The target is a DUF4176 domain-containing protein from Lactobacillales.

Target sequence: MSKILPIGSIVYLNKGNQKLMILNRGVTIHQNKQDVLFDYSAAIYPMGLNPDQLFYFNHEDVDRIVFKGYSDEEEDRFVELYLQWLEENKEKVVKGRTK

Starting nanobody, numbered sequentially along the chain: QVQLVESGGGLVQAGDSLRLSCAASGRTFSLAAMAWFRQAPGKEREFVAAINGILGSTYYADSVRGRFTISKDNAKNTVNLRMNSLKSEDTAIYYCAASPFNLVGSAELLESSSYWGQGTQVTVSS

Predicted structure:
């Protein structure tokens, strides 16, 4: 299984041709009358954060990693917590789908 | 680890206002989401309010919307809950919660990922 990407990673999605910069891991939004989880939220690179133009996707939606963000022991701990929490709560978590 | 300490609880009359504070210390990844939950006697713990630590967006339970306000003071690393127009049904132990994940869109997921404070009692008499 692929490791969750650090914030600051720059990617292309399977269905897109824009570079996206990852801003968050583990984000819930309301989609189709239910609360869903995405692995990532991202902004358009290089324009940056616009709250009205955030992109939400899962690791399986990533087509190409252009740049892998900074990672240290704090990032390793964050990813460990996230993956552990996902496994412990997989019955409650409804993963979102990209449009 | 993240440590959360609530303060500001007490006994008040219906219609009064009260302000709860929660001081967070420890690792900074707890800043992604902060929230308040409450538990009334004989009931399950329920969501009250949450704030996104990055974007500042807020979410409220229907029972408190319009009466309670969650806010964050980044300089003091605290989250606050201003409670106006208190009712007897607001009587509960109020818990501060913080999550490393931005799960403010789902109270259940937020609850399952959070670190917790010890709680502060709020009692609203008629």
């Amino acid at each position: 299984m692929s490791k969750i990407l650090p914030i600051g990673s720059i990617v292309y999605l399977n269905k897109g041709n824009q570079k996206l910069m990852i801003l968050n891991r583990g984000v819930t939004i309301h989609q189709n009358k239910q609360d869903v989880l995405f692995d990532y939220s991202a902004a358009i690179y290089p324009m940056g954060l616009n709250p009205d133009q955030l992109f939400y996707f899962n690791h399986e939606d990533v087509d190409r990693i252009v740049f892998k963000g900074y990672s240290d022991e704090e990032e390793d701990r964050f990813v460990e917590l996230y993956l552990q929490w996902l496994e412990e709560n997989k019955e409650k978590v409804v993963k979102g789908r990209t449009k | 680890q993240v440590q959360l300490v609530e303060s500001g609880g007490g006994l008040v009359q219906a219609g009064d206002s009260l302000r709860l504070s929660c001081a967070a210390s420890g690792r900074t990844f707890s800043l992604a989401a902060m929230a308040w939950f409450r538990q009334a006697p004989g009931k399950e713990r329920e969501f009250v309010a949450a704030i996104n630590g990055i974007l500042g967006s807020t979410y409220y339970a229907d029972s408190v919307r319009g009466r309670f306000t969650i806010s964050k003071d980044n300089a003091k690393n605290t989250v606050n809950l201003r409670m106006n127009s208190l009712k007897s049904e607001d009587t509960a132990i109020y818990y501060c919660a913080a999550s490393p994940f931005n799960l403010v869109g789902s109270a259940e997921l937020l609850e399952s990922s959070s670190y917790w404070g010890q709680g502060t009692q709020v009692t609203v008499s008629s």

All structures and binding outcomes here are computed, and none has been tested by experiment.

## Positions 109 and 115

What do L109→V + Y115→F do to the binder's CDR3? They are expected to hurt. L109 rests against the target's W85, K92 and V93, while Y115 only grazes target L81. The mutant has no reliable pose. Shorter valine may not reach leucine's partners, though the swaps cannot be judged separately.

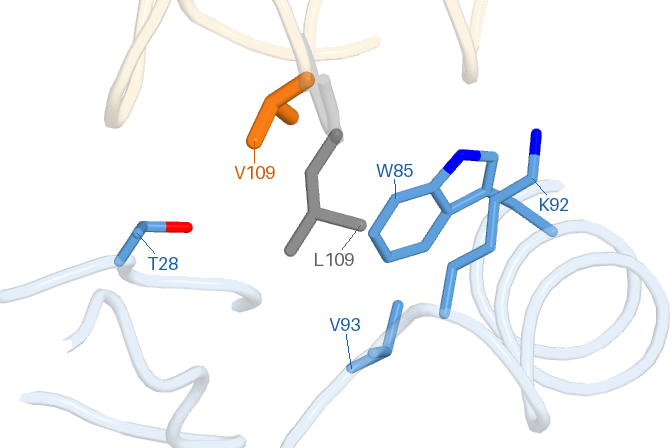
L109→V near target W85, K92 and V93, with the old side chain gray, the new one orange and target residues blue. Here and below, any dashes link polar atoms that lie close in one sampled model; the description keeps to bonds found in a majority of the models.

## Positions 27 and 102

How does R27→N + N102→V compare with the start? It is predicted to bind worse, and the model cannot place it confidently. R27, in CDR1, hardly meets target E74, but N102, in CDR3, pairs its backbone with target G26 and T28. Branching close to the backbone, valine might disturb that pairing.

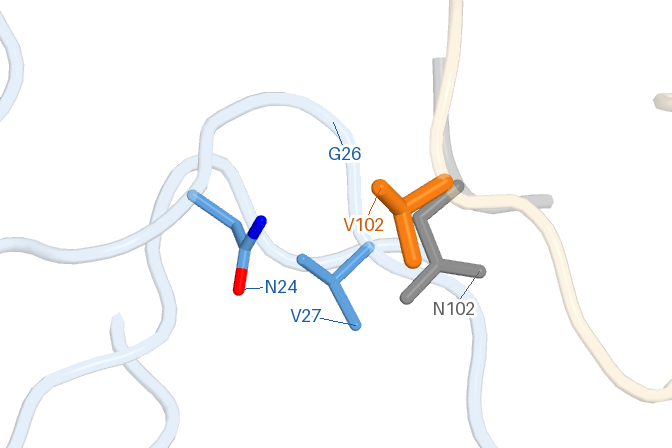
N102→V beside target N24, G26 and V27.

## Larger side chains in CDR3

Do N102→L + L103→F + Y115→W suit this surface? The model predicts a loss, with no dependable pose. Besides the pairing at 102, the swaps touch L103, which hydrogen-bonds through its backbone to target T28 and lies against T28 and W85. Both nonpolar replacements at 102 belong to weaker mutants, so polarity may matter there.

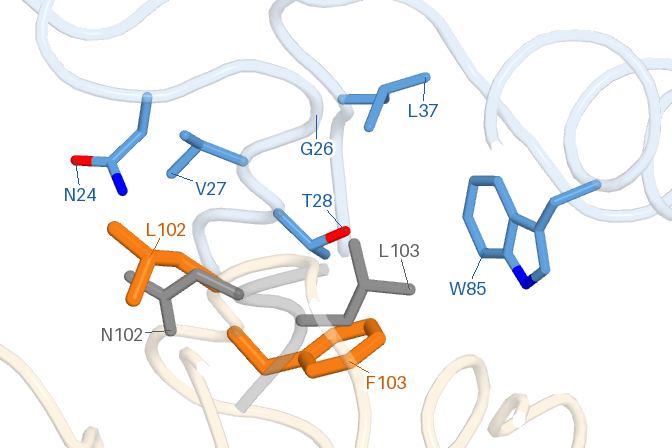
N102→L + L103→F near target G26, V27, T28 and W85.

## Positions 52 and 104

What about N52→T + V104→A? Predicted binding is about the same. Position 52, in CDR2, makes no lasting contact either way, and 104 only brushes target T28. Binder G105, E108 and S112 lose contacts with target T28, K92 and N89, respectively, at no evident cost. The start remains the best design so far.

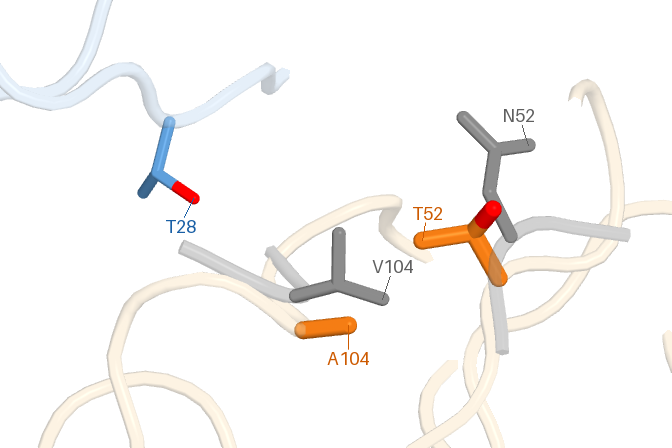
N52→T + V104→A, with target T28.

## A proline and a serine

Can CDR3 take P100→K + S113→G? This mutant is less likely to bind, by the model, and its placement is uncertain. P100 skims target F78, and S113 leans on target W85. Removing a proline and adding a glycine both free the backbone, which may loosen the loop.

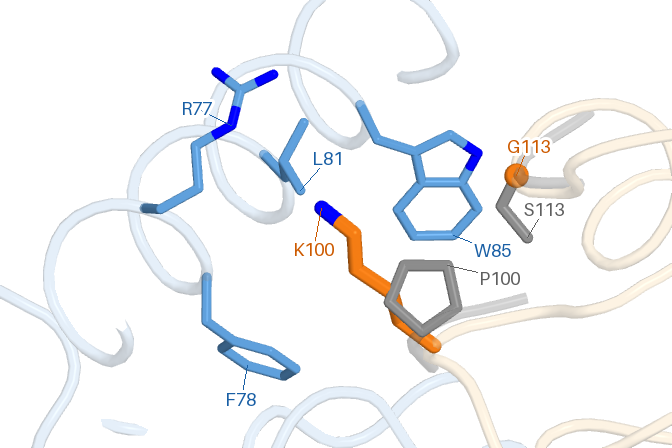
P100→K + S113→G laid onto the earlier pose, near target F78, L81 and W85.

## Positions 54 and 102

Where do I54→L + N102→D lead? To a predicted gain. D102, shaped much like asparagine, keeps the backbone pairing with target G26 and T28, and adds packing on V27 and a backbone hydrogen bond to T28. Binder 54 goes from grazing target N24 to no stable contact. Some contacts of binder L103, E108 and S112 lapse, so a closer fit along the target strand is only a possible explanation. Both swaps carry forward.

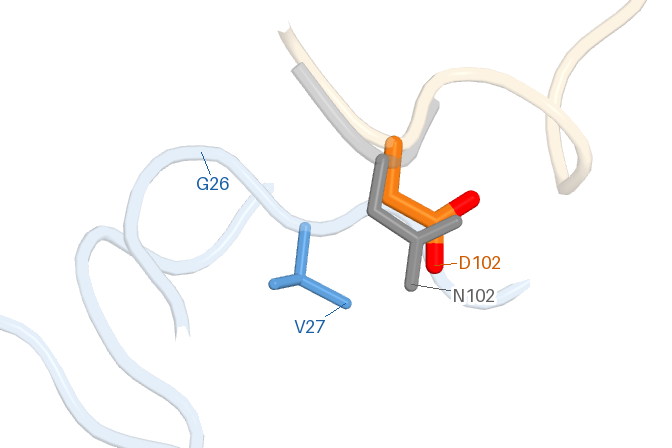
N102→D beside target G26 and V27.

## Positions 56, 104 and 105

What happens on adding G56→R + V104→A + G105→T? The mutant is predicted to bind far better. G105 offers only a backbone hydrogen bond to target T28, whereas T105 hydrogen-bonds to T28 and D35 and nestles against T28 and I29. Threonine's hydroxyl and methyl seem well matched to this partly polar strand surface.

The lapsed contacts of binder L103, E108 and S112 return, although L103's backbone bond and S106's packing with target T28 go. R56 finds no steady partner and A104 stays marginal, making T105 the likeliest contributor, though it is not isolated. All three swaps join the best design so far.

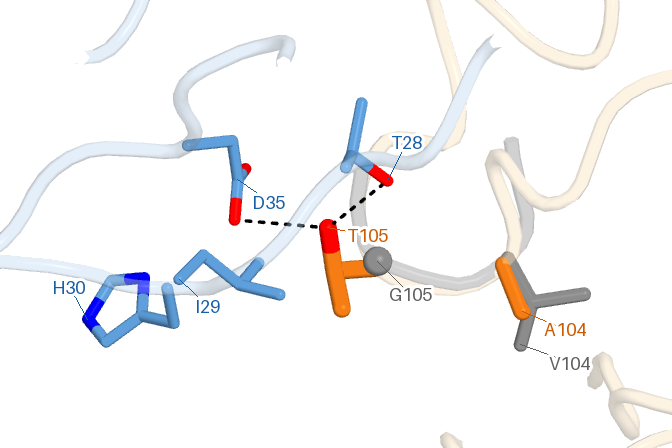
G105→T + V104→A near target T28, I29, H30 and D35.

## Positions 102 and 112

How does that design respond to D102→Y + S112→T? With a large predicted loss and no trustworthy pose. D102 sits against the target strand, and S112 hydrogen-bonds to W85 on the target helix. A ring may crowd the former site, or an extra methyl the latter.

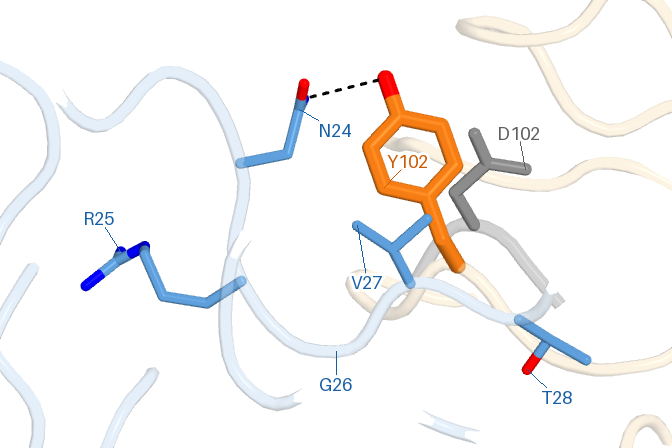
D102→Y beside target N24 through T28.

## The middle of CDR3

What follows from L103→Y + T105→N + L109→H? They are expected to hurt badly, leaving no settled pose. Both leucines lie on target W85, and T105 bridges target T28 and D35. More polar groups may sit poorly against tryptophan, and asparagine lacks threonine's methyl.

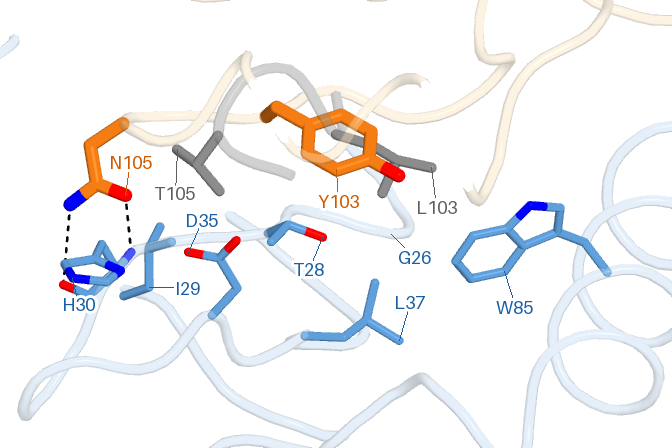
L103→Y + T105→N near target T28, I29, D35 and W85.

## Positions 52 and 53

Do N52→T + G53→W in CDR2 matter? They are expected to help. Neither position holds a target contact before or after, yet binder P100 now packs on target F78, and L103 regains its backbone bond to target T28. The effect may be indirect, as the contacts do not reveal its cause. This becomes the best design so far.

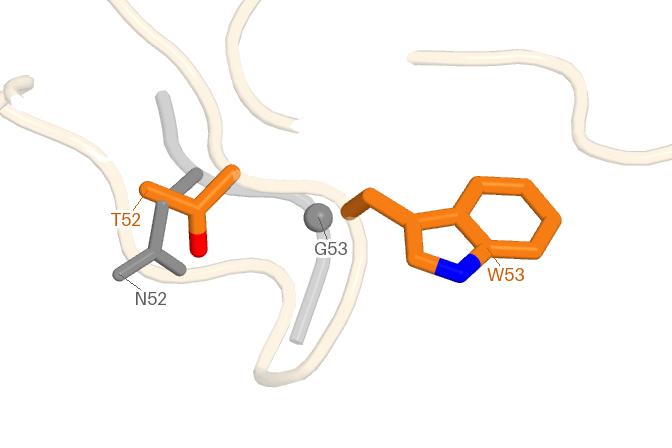
N52→T + G53→W, with no target residue close enough to draw.

## Positions 27 and 103

What does R27→K + L103→F change? Little, in predicted binding. Binder 27 still lacks a stable partner. F103 keeps leucine's contacts and also reaches target G26, V27 and L37, so a nonpolar ring appears to fit. Nearby contacts reshuffle: binder L109, for instance, trades target V93 for K92, and P100 leaves target F78. Gains and losses may cancel, and neither swap is kept.

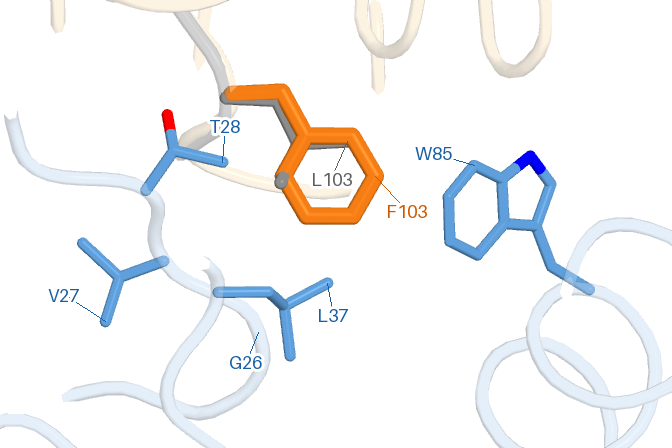
L103→F among target G26, V27, T28, L37 and W85.

## Positions 54 and 55

How does CDR2 fare with L54→I + L55→P? It is a predicted loss. By now binder L54 packs on target L23 and L49, and isoleucine exchanges that for a backbone hydrogen bond to target N24. P55 retains leucine's contacts with the target's P51 and L54. Binder F29 also leaves target L81, and P100 leaves F78, so reduced hydrophobic packing may be the cost.

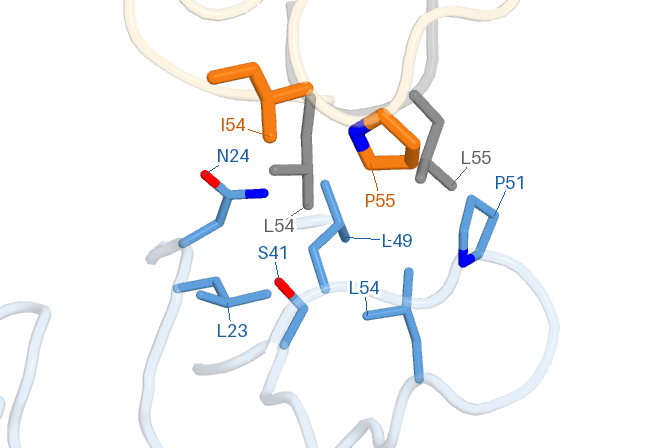
L54→I + L55→P near target L23, N24, L49, P51 and L54.

## Positions 29, 101 and 109

What of F29→Y + F101→N + L109→F? This mutant is much less likely to bind, by the model, which finds no convincing pose. All three positions face the target helix: F29 at R77 and L81, L109 at W85, and F101 across F78, L81, Y82 and W85. Small, polar asparagine probably cannot cover that hydrophobic patch, though the other swaps may contribute.

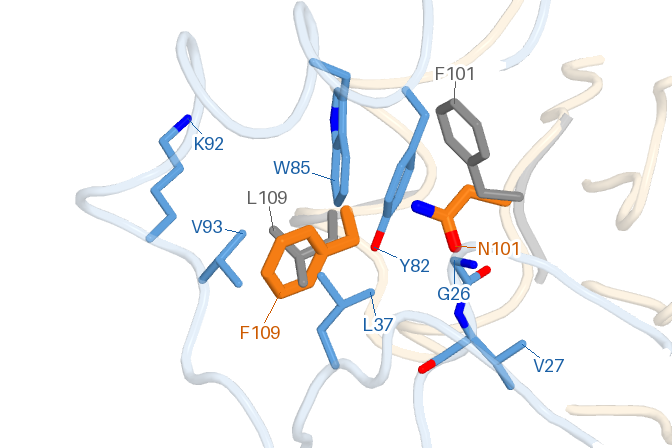
F101→N + L109→F laid onto the earlier pose, near target Y82, W85, K92 and V93.

## Tyrosine for leucine

How are L55→Y + L103→Y received? They are predicted to bind far worse, without a reliable pose. Binder L55 lies on the target's P51 and L54, and binder L103 on its T28 and W85. Phenylalanine is tolerated at 103, while both mutants with tyrosine there fare badly. That casts suspicion on the hydroxyl, although tyrosine never comes alone.

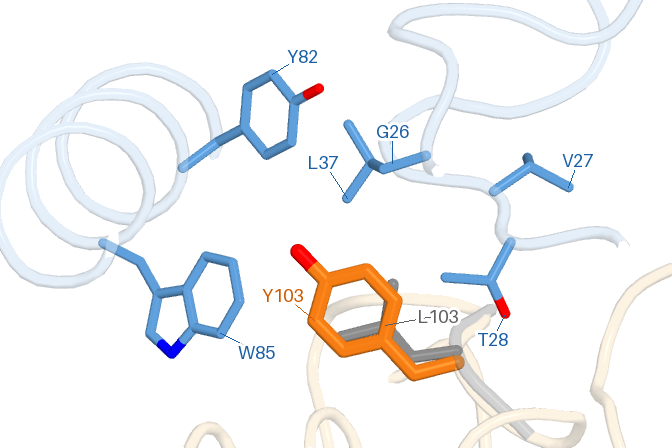
L103→Y near target T28, L37, Y82 and W85.

## Positions 102, 106 and 109

What is the result of D102→N + S106→N + L109→W? A large predicted loss. N102 keeps aspartate's contacts, N106 adds a hydrogen bond to target D35, and W109 spreads to target T28, D35, V36, L37 and K92, bonding to K92's backbone. However, binder L103 loses its backbone bond to target T28, T105 its packing there, and binder L54 its contact with target L23. The bulky ring may displace its neighbors. More contacts need not mean a better design.

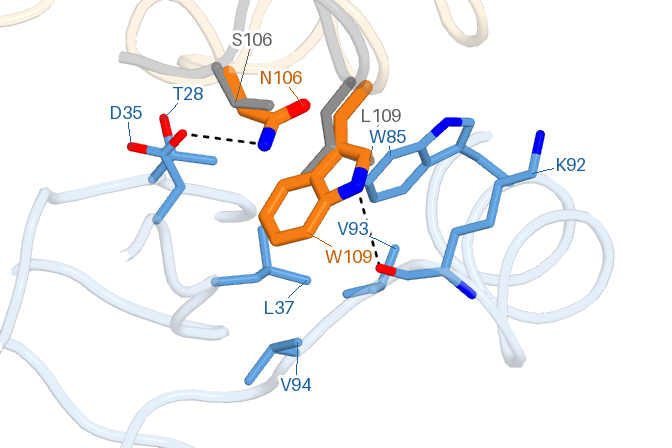
L109→W + S106→N near target T28, D35, L37, W85 and K92.

## Positions 101 and 105

Where does F101→Y + T105→K leave the design? Much less likely to bind, by the model. Y101 gains a hydrogen bond to the backbone of target Y82 but leaves L81. K105 reaches target H30 and keeps a backbone bond to T28, yet loses the bond to D35 despite their opposite charges. Binder P100 and S106 also slip from target F78 and D35. Either swap could be spoiling a close fit.

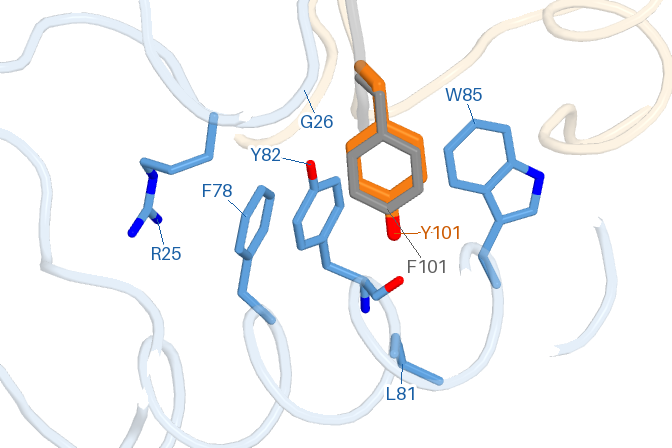
F101→Y among target G26, F78, L81, Y82 and W85.

## Positions 109 and 113

What do L109→V + S113→Y bring? They are expected to hurt considerably, and the pose becomes uncertain. Both original residues rest on target W85. Valine may again fall short, while tyrosine may be too large for serine's place.

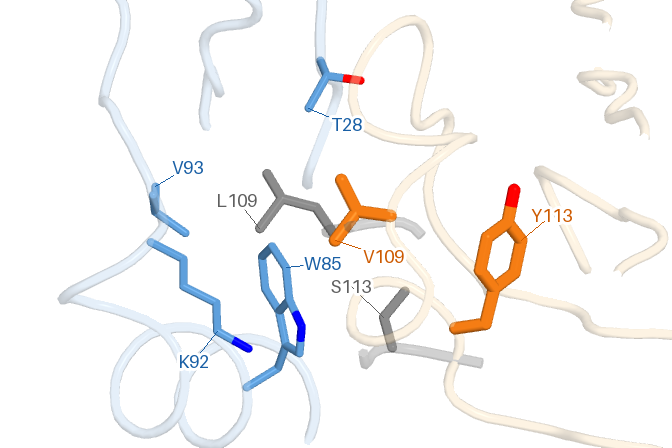
L109→V + S113→Y laid onto the earlier pose, near target W85, K92 and V93.

## The CDR3 serines

And S106→R + S112→N + S113→T? The mutant is predicted to bind far worse, with no secure placement. S106 touches target D35, S112 hydrogen-bonds to target W85 and N89, and S113 lies against W85. Every replacement is larger, which suggests limited room at one or more of these sites.

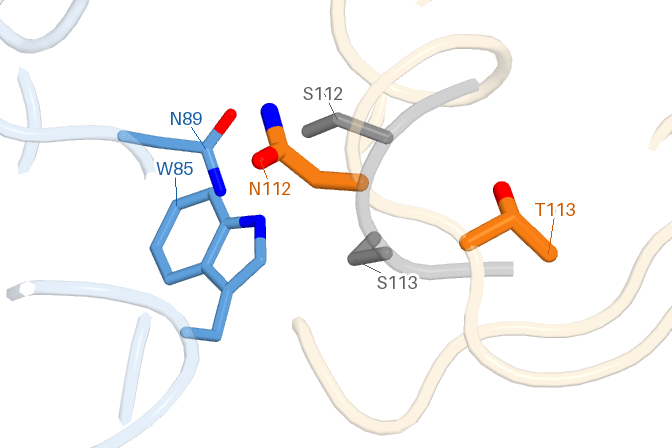
S112→N + S113→T laid onto the earlier pose, beside target W85 and N89.

## What this target wants

The best design overall carries N52→T + G53→W + I54→L + G56→R + N102→D + V104→A + G105→T. It is predicted to bind far better than the start, with a confidently modelled interface.

Final sequence: QVQLVESGGGLVQAGDSLRLSCAASGRTFSLAAMAWFRQAPGKEREFVAAITWLLRSTYYADSVRGRFTISKDNAKNTVNLRMNSLKSEDTAIYYCAASPFDLATSAELLESSSYWGQGTQVTVSS

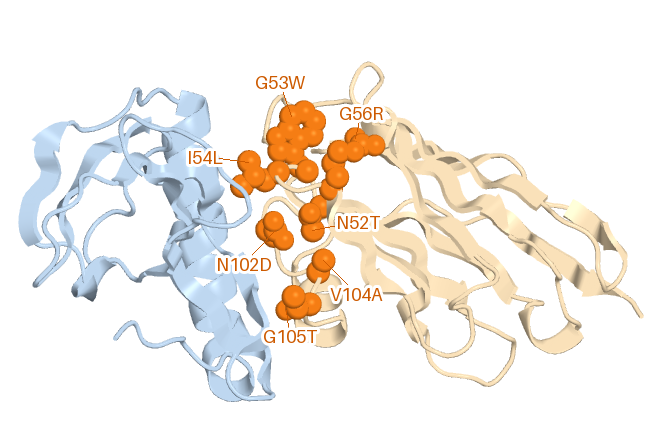
The final complex, with the target pale blue, the binder pale orange and side chains that differ from the start as orange spheres.

The predictions favor a CDR3 that spans the target's helix and strand. On the helix, they favor a nonpolar ring at binder 101 over F78, L81, Y82 and W85, with leucine at 109 and leucine or phenylalanine at 103 against W85. Small serines at 112 and 113 meet the same tryptophan, and binder E108 forms a salt bridge with target K92.

Along the strand, they favor a compact polar residue at binder 102, preferably aspartate, whose backbone pairs with target G26 and T28, and threonine at 105 linking target T28, I29 and D35. Binder F29 adds packing on target R77 and L81, while the CDR2 leucines at 54 and 55 cover the target's L23, L49, P51 and L54.

The predictions disfavor nonpolar or bulky residues at 102, polar groups at 101 and 103, replacing T105 or L109, and enlarging the CDR3 serines. Since every swap comes with others, these preferences are inferences from combinations.